Editing a nanobody against a DUF4286 family protein

The target is a DUF4286 family protein from Flavobacteriaceae.

Target sequence: MYIFNTTFNIELKLVDQCVKEIEFNLISDLLDTGLIEKAILTEVLSQDQSGKTFSLQLFYSTKAHLTQFQKFHNQTIEQWVRAYSGKVLFFQTPMRVIGEKA

Starting nanobody, numbered sequentially along the chain: QVKLQESGGGLVQPGESLTLSCAVSVRVVLLRGAGWYRQAPGKQREMVASIRKSGEIYYLDSVKGRFTVSRDNTKNTVKLQMNSLKPEDTAIYYCNARVKVKLRFYRYWGQGTQVTVSS

Predicted starting complex, target first:
Amino acid sequence: MYIFNTTFNIELKLVDQCVKEIEFNLISDLLDTGLIEKAILTEVLSQDQSGKTFSLQLFYSTKAHLTQFQKFHNQTIEQWVRAYSGKVLFFQTPMRVIGEKA
Amino acid sequence: QVKLQESGGGLVQPGESLTLSCAVSVRVVLLRGAGWYRQAPGKQREMVASIRKSGEIYYLDSVKGRFTVSRDNTKNTVKLQMNSLKPEDTAIYYCNARVKVKLRFYRYWGQGTQVTVSS
């Protein structure tokens, strides 16, 4: 199991709109690639007064699916961010699940 | 090239209705989602309504119960029925379409249509 995490920092005035757009439109488009097992959107609980931080974790069953997503589909996320003219900042971290317990 | 053409905007009185229409120049099978956004002067653009390929619909809280989005796949149109219009609904309304071609998503915007509700 692999994770591609996108961390978003969103200006306060745009938070409500961006979260709704991510949940209703962006995640739907990403899942439609067929490469992603699930998506989890979380708010990072932080002290930042100028914006809010969110984590979008995309789960992949294989490294090949993660690699294919990074190569051919990450532009969907990049294009979404560019629509906000610098008011949404982001960085991305590929990860491998090495333990899981319930 | 995908084209979106909005129509149906205008000047109305509070409590009146308008129907916005968006003609989409792409085959409906390629359409993964469509919706309406609005932008008032000095404000950020906001999503008013969106409809997924599945038929699931989002509405902005302030328009729920007053606005209805629909998609006519045989006519390649997306409509926004706007009832009980208020002065705060005054904005330029934009149609948006999300189109999947092979493995890539493309987002297209119309030119916008003005809706003005007199105060």
């Amino acid at each position: 199991m692999y994770i591609f995490n996108t961390t978003f920092n969103i200006e306060l005035k745009l938070v409500d709109q961006c979260v709704k757009e991510i949940e209703f439109n962006l995640i739907s488009d990403l899942l439609d690639t067929g490469l992603i097992e699930k998506a989890i959107l979380t708010e990072v609980l932080s002290q930042d007064q100028s914006g809010k931080t969110f984590s979008l974790q995309l789960f992949y069953s294989t490294k090949a699916h993660l690699t294919q997503f990074q190569k051919f589909h990450n532009q969907t996320i990049e294009q979404w961010v560019r629509a906000y003219s610098g008011k949404v900042l982001f960085f991305q971290t590929p990860m491998r699940v090495i333990g899981e317990k319930a | 090239q995908v084209k979106l053409q909005e129509s149906g905007g205008g000047l109305v009185q509070p409590g009146e209705s308008l129907t916005l229409s968006c003609a989409v120049s792409v085959r409906v099978v390629l359409l993964r989602g469509a919706g309406w956004y609005r932008q008032a002067p000095g404000k950020q653009r906001e999503m008013v309504a969106s409809i997924r390929k599945s038929g699931e619909i989002y509405y902005l809280d302030s328009v729920k119960g007053r606005f209805t989005v629909s998609r006519d796949n045989t006519k390649n149109t997306v409509k926004l029925q706007m009832n009980s219009l208020k002065p705060e609904d005054t904005a330029i309304y934009y149609c948006n379409a999300r189109v999947k071609v092979k493995l890539r998503f493309y987002r297209y915007w119309g030119q916008g249509t003005q809706v003005t509700v007199s105060s």

All structures and binding changes here are computed predictions, and none has been observed in an experiment.

Step 1 makes the edit R104Y in the binder's CDR3, and the modelled interface deteriorates. The arginine only grazes target Q75, yet with tyrosine the binder can no longer be placed reliably. So light a contact does not explain the loss, though a rigid ring may be hard to fit here. The starting design remains the reference, the design that each edit is made on and compared with.

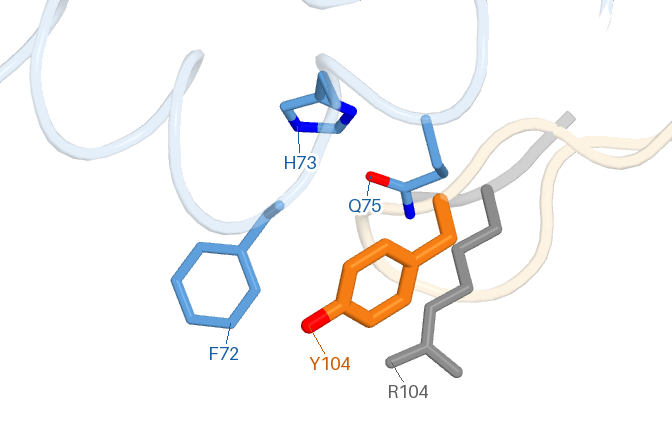
R104Y near target F72, H73 and Q75, with the old side chain in gray, the new one in orange and target residues in blue. Each close-up shows one of several predicted models, with close polar atoms joined by dashes; a bond that most other predictions lack is treated as absent in the text.

Step 2 combines R32T in CDR1 with E56D in CDR2, and the pair is predicted to be neutral. Binder position 32 gives up its salt bridge to target D32, while the shorter acid at 56 still rests against target F24. Binder R52 trades its backbone hydrogen bonds for salt bridges to target D29 and D32, which may compensate. Neither edit is kept.

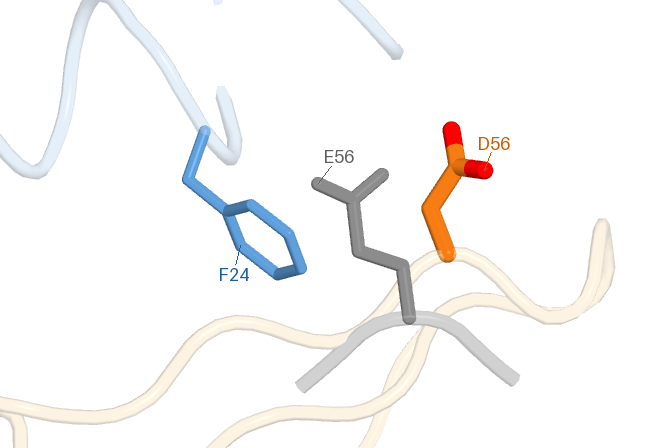
E56D beside target F24.

Step 3 tries Y58N in CDR2, and computed binding goes down sharply. The tyrosine lies against target K20 and F24, whereas the asparagine variant has no dependable placement. A small amide probably cannot replace the broad surface that a ring offers to a phenylalanine and to the carbon stem of a lysine.

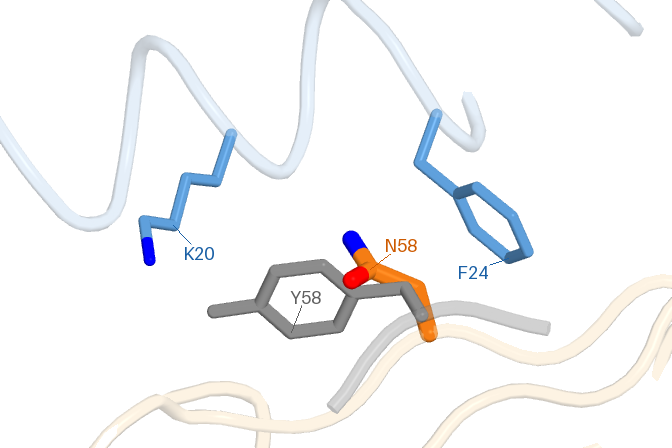
Y58N with target K20 and F24.

In step 4, S54D and R104T are made together, and the modelled interface improves. Position 54, in CDR2, makes no lasting contact as either residue. T104 sits against target Q75 and hydrogen-bonds to it, where arginine only brushed it, and the nearby binder Y106 gains contact with target Q79. A short polar residue may let CDR3 settle closer, but the two edits are not tested separately and share the credit. This design becomes the reference.

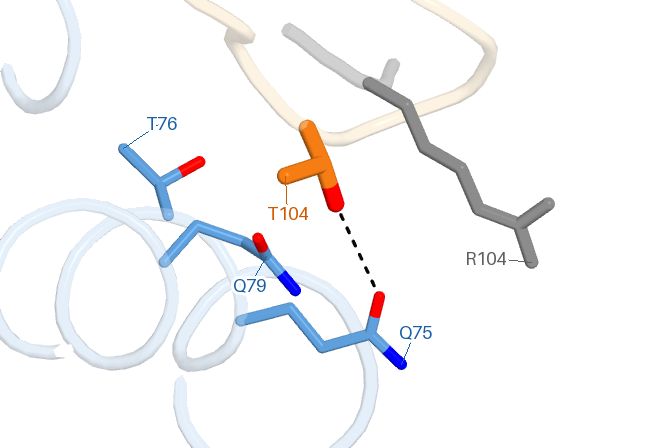
R104T with target Q75, T76 and Q79.

Step 5 introduces R107Q in CDR3 and leaves computed binding about the same. In this reference, R107 forms a salt bridge with target E21 and leans on target W80. Glutamine keeps only a faint touch on W80, while the binder's framework residues Y37 and Q44 gain contact with target E21 and L14. The salt bridge therefore seems dispensable. The reference is unchanged.

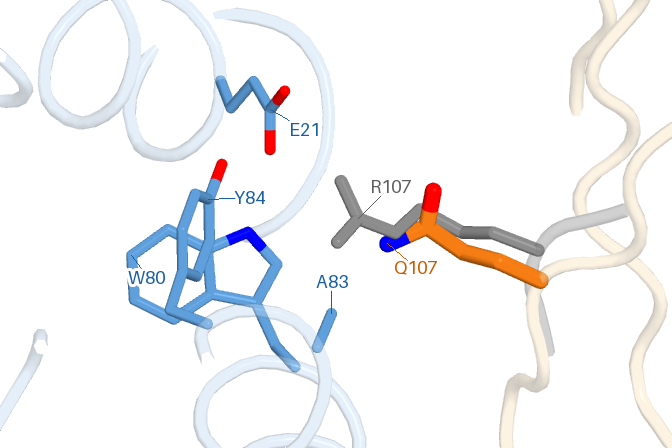
R107Q with target E21, W80, A83 and Y84.

Step 6 pairs S50H in CDR2 with R98T in CDR3, a combination predicted to be strongly deleterious. S50 sits against target F24. R98 lies along target N25 and D29, with a hydrogen bond to the first and a salt bridge to the second. The variant has no trustworthy binding position. Histidine may crowd F24, and threonine lacks arginine's reach and charge, but this step cannot separate the two effects.

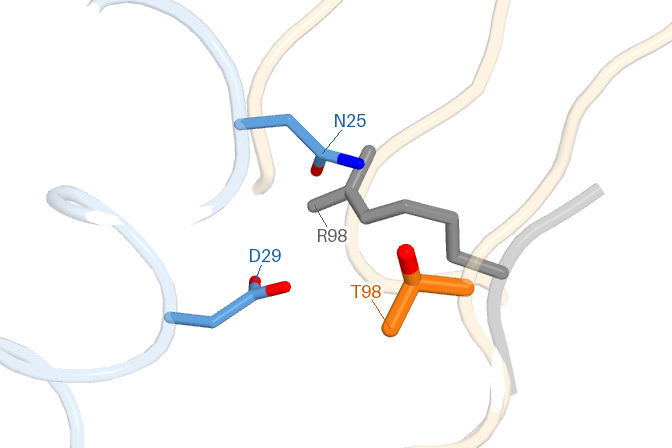
R98T with target N25 and D29.

With R32K in step 7, the modelled interface holds level. Here the arginine hydrogen-bonds to target S28 and forms salt bridges with target D29 and D32, while lysine scarcely reaches D32. As in step 2, losing these contacts costs little, perhaps because water competes for such charged groups. The edit is not kept.

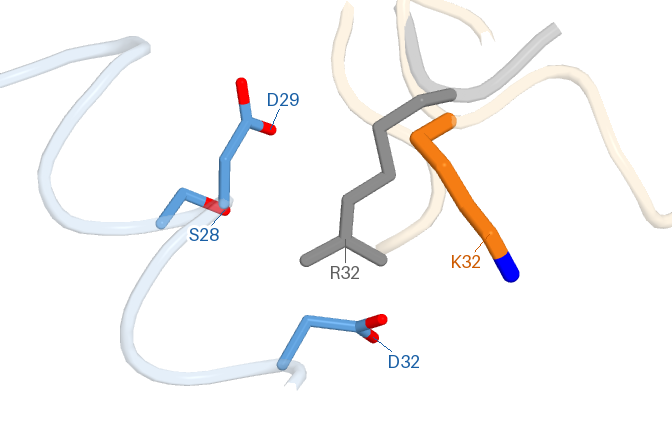
R32K with target S28, D29 and D32.

Step 8 makes R98L alone, and computed binding falls steeply. Leucine can supply neither the hydrogen bond to target N25 nor the salt bridge to target D29, and the binder's placement becomes uncertain. Changing R98 is thus enough for a loss like that in step 6.

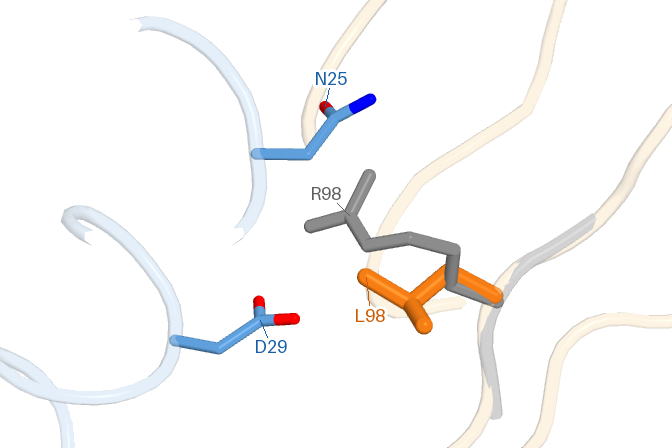
R98L with target N25 and D29, the variant overlaid on the earlier design's pose.

Step 9 tests Y58G, and the modelled interface deteriorates badly. Glycine removes the whole side chain that covered target K20 and F24, and no reliable complex emerges. The added backbone flexibility could contribute, but the similar result with asparagine points to the missing ring.

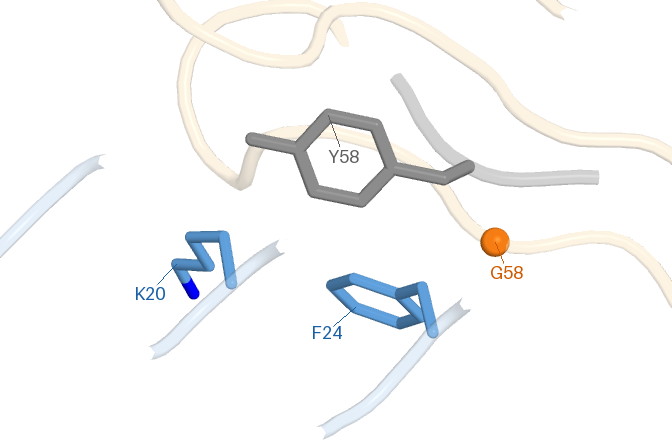
Y58G with target K20 and F24.

The edit in step 10 is R98W, which is predicted to be highly deleterious. Tryptophan is large and can donate a hydrogen bond, yet the binder finds no settled position. Bulk apparently cannot substitute for a flexible, positively charged side chain that serves both target N25 and D29.

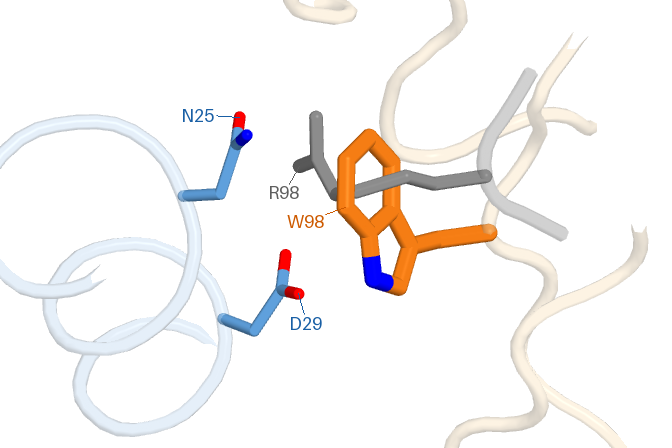
R98W with target N25 and D29.

Step 11 joins Y58R with R107E, and computed binding goes down by a wide margin. The reference's contacts from Y58 to target K20 and F24, and from R107 to target E21 and W80, give way to an uncertain arrangement. Each new residue puts a like charge near a former partner, arginine by K20 and glutamate by E21, so either could be responsible.

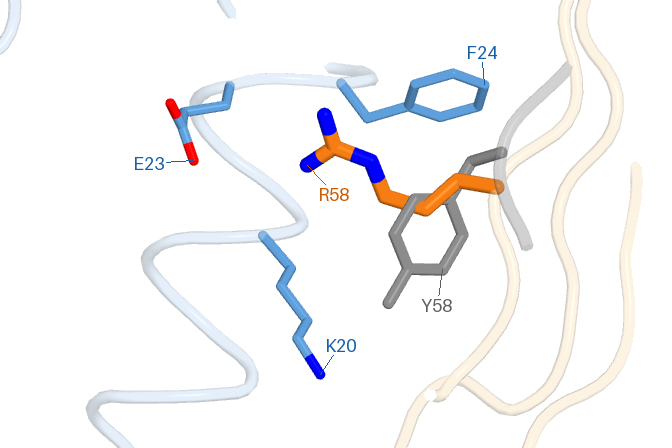
Y58R with target K20, E23 and F24.

Step 12 takes R107E by itself, and the modelled interface deteriorates. Glutamate holds no stable contact in place of those to target E21 and W80. Binder Y37 also loses its hydrogen bond to E21, and binder Y106 leaves target Q79. Since the similarly sized glutamine is tolerated, charge repulsion is a plausible cause. The loss is smaller than in step 11, suggesting that Y58R adds damage there.

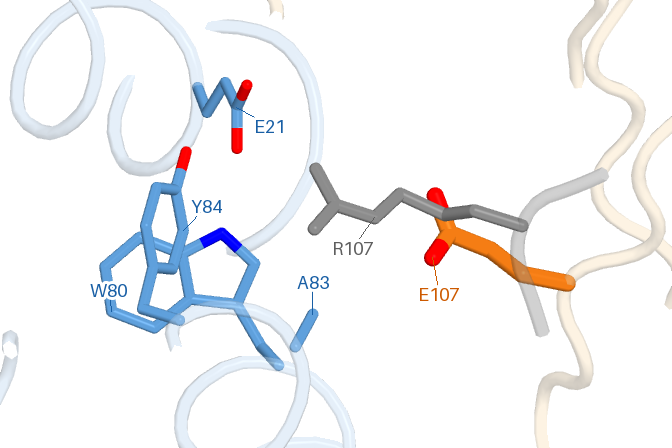
R107E with target E21, W80, A83 and Y84.

R107H, in step 13, is predicted to be deleterious. Histidine keeps neither the salt bridge to target E21 nor the contact with target W80. Lost charge alone cannot account for this, given the glutamine result, so the shorter, stiffer side chain may simply fit less well.

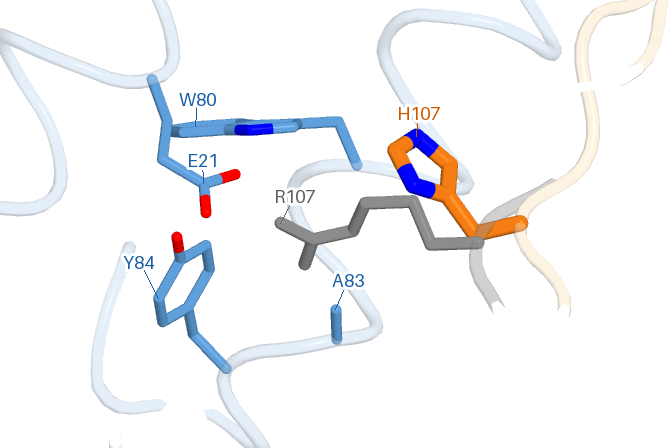
R107H with target E21, W80, A83 and Y84.

Step 14 makes L103G in CDR3, with no real change in computed binding. Leucine rests against target F72 and H73, whereas glycine hydrogen-bonds to H73 through its backbone. Binder T104 shifts its hydrogen bond from target Q75 to the backbone of F72. Main-chain bonding seems able to make up for the lost side chain, and the reference stays as it is.

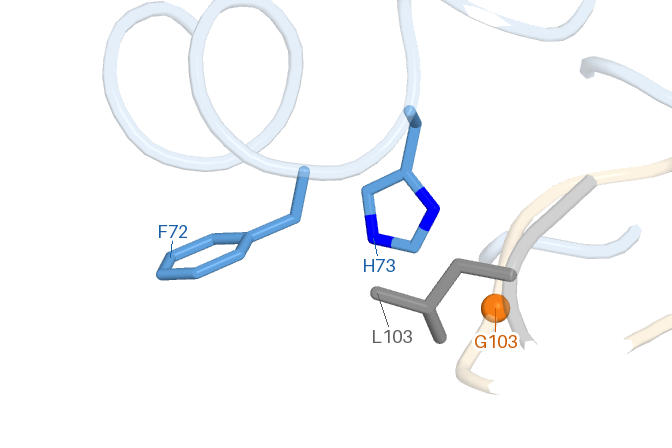
L103G with target F72 and H73.

Step 15 brings F105T to CDR3, and computed binding goes up. Phenylalanine lies against target D29, D32 and T76, a polar patch that probably suits a hydrophobic ring poorly. Threonine keeps the D29 contact, and its backbone hydrogen-bonds to T76. Elsewhere, binder R107 gains a hydrogen bond to target Y84, and binder K100 loses a salt bridge to D32. The edit is carried into a new reference.

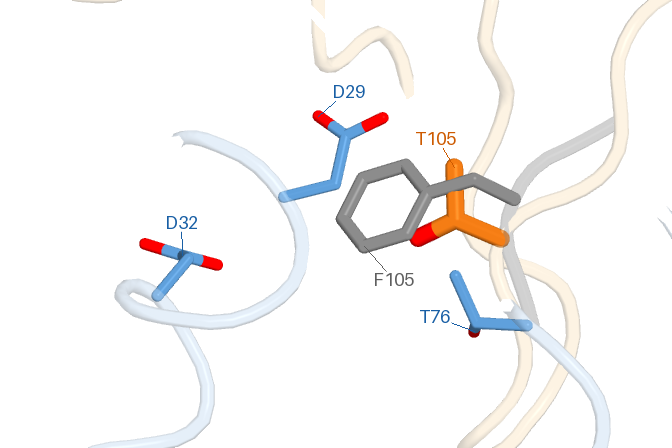
F105T with target D29, D32 and T76.

Step 16 combines R98L and T105S, and the modelled interface deteriorates severely. L98 still touches target D29, but the salt bridge and the hydrogen bond to target N25 are gone. S105 hydrogen-bonds to target D32 in place of threonine's contacts with D29 and T76. R98L is the likely cause, given step 8, so little can be concluded about serine.

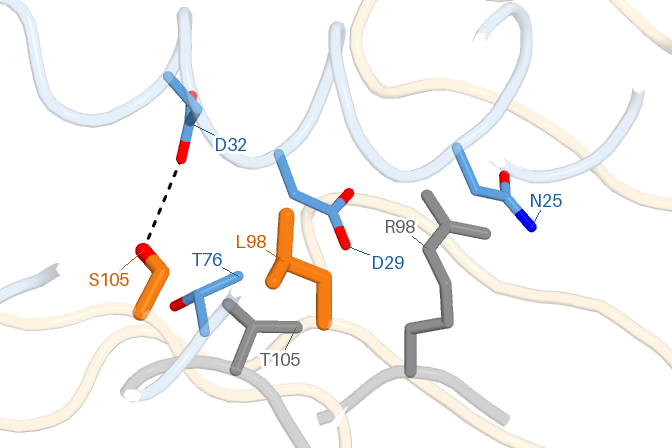
R98L and T105S with target N25, D29, D32 and T76.

Step 17 returns to R107Q, now alongside T105, and it is predicted to be beneficial. Arginine's contacts with target E21, W80 and Y84 are replaced by a hydrogen bond from the backbone of Q107 to target Q79. Binder Q44, M47 and Y58 gain contact with target L14, E21 and K20 respectively, although R32, L103 and T104 each lose some contact. This edit is neutral in step 5, so F105T may have reseated the loop in a way that suits glutamine. The design becomes the reference.

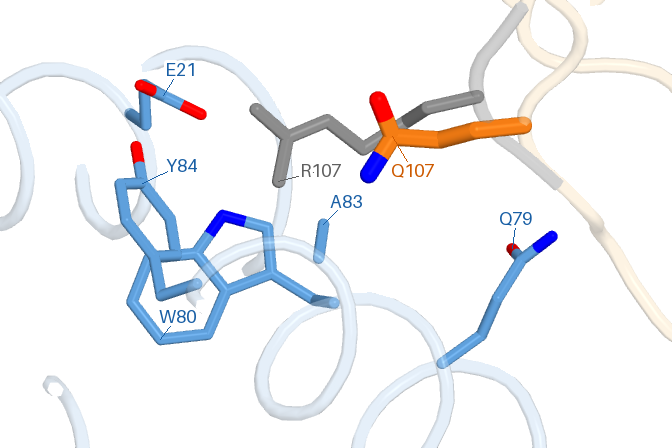
R107Q with target E21, Q79, W80, A83 and Y84.

In step 18, R32G and S50D together send computed binding far down. R32 forms a salt bridge with target D32, and S50 touches target F24 and hydrogen-bonds to N25. The variant cannot be positioned with any certainty. Earlier tolerance at position 32 casts suspicion on a charge pressed against F24, but glycine might also disturb CDR1, and neither edit is isolated.

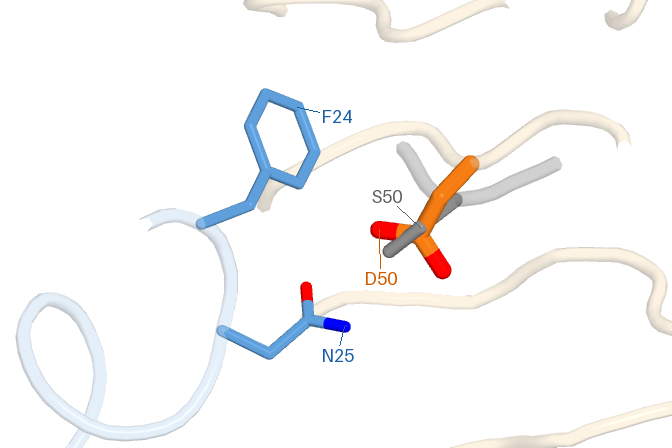
S50D with target F24 and N25.

Step 19 makes E56V, and the modelled interface deteriorates. Glutamate rests against target F24, but valine makes no lasting contact, and binder R98 and T105 both lose some contact with target D29. Aspartate keeps the F24 contact in step 2, so shape or polarity may matter more than length here. The edit is discarded.

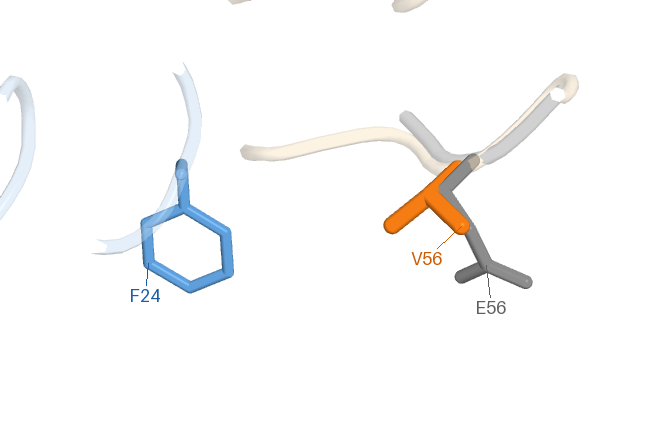
E56V beside target F24.

The best design is the reference from step 17, carrying S54D, R104T, F105T and R107Q. Its modelled interface is confidently placed and far better than the starting one.

Final sequence: QVKLQESGGGLVQPGESLTLSCAVSVRVVLLRGAGWYRQAPGKQREMVASIRKDGEIYYLDSVKGRFTVSRDNTKNTVKLQMNSLKPEDTAIYYCNARVKVKLTTYQYWGQGTQVTVSS

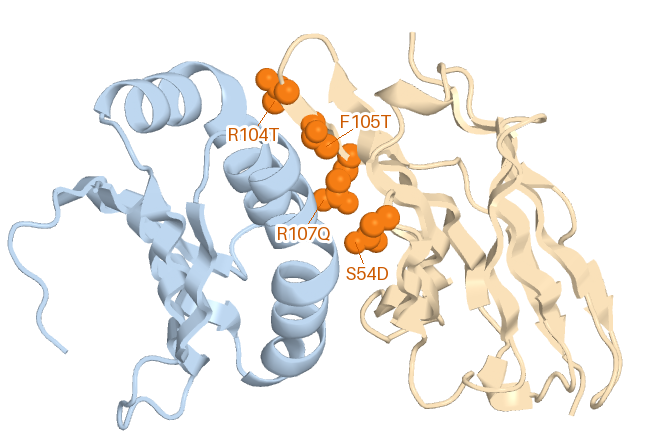
The final complex, with the target in pale blue, the binder in pale orange and side chains that differ from the start as orange spheres.

For this target, the predictions favor two anchors on the binder: the ring of Y58 against target K20 and F24, and the long, positive R98 reaching target N25 and D29. Every design that replaces either has much weaker computed binding. Around target F24, they favor keeping a small, uncharged serine at binder position 50, though it is changed only in pairs, and an acidic residue over valine at 56. Framework residues Y37, Q44 and M47 extend the interface over target K13, L14, K20 and E21, but their roles are untested.

In CDR3, the predictions favor small or uncharged polar residues, with hydrogen bonds along target F72, H73, T76 and Q79 that largely involve backbone atoms. That means threonine at binder position 104, supported only together with S54D, threonine at 105, and glutamine at 107 once T105 is present. Binder positions 32 and 103 appear more forgiving. The choices to avoid are tyrosine at 104, phenylalanine at 105, glutamate or histidine at 107, and above all any loss of Y58 or R98.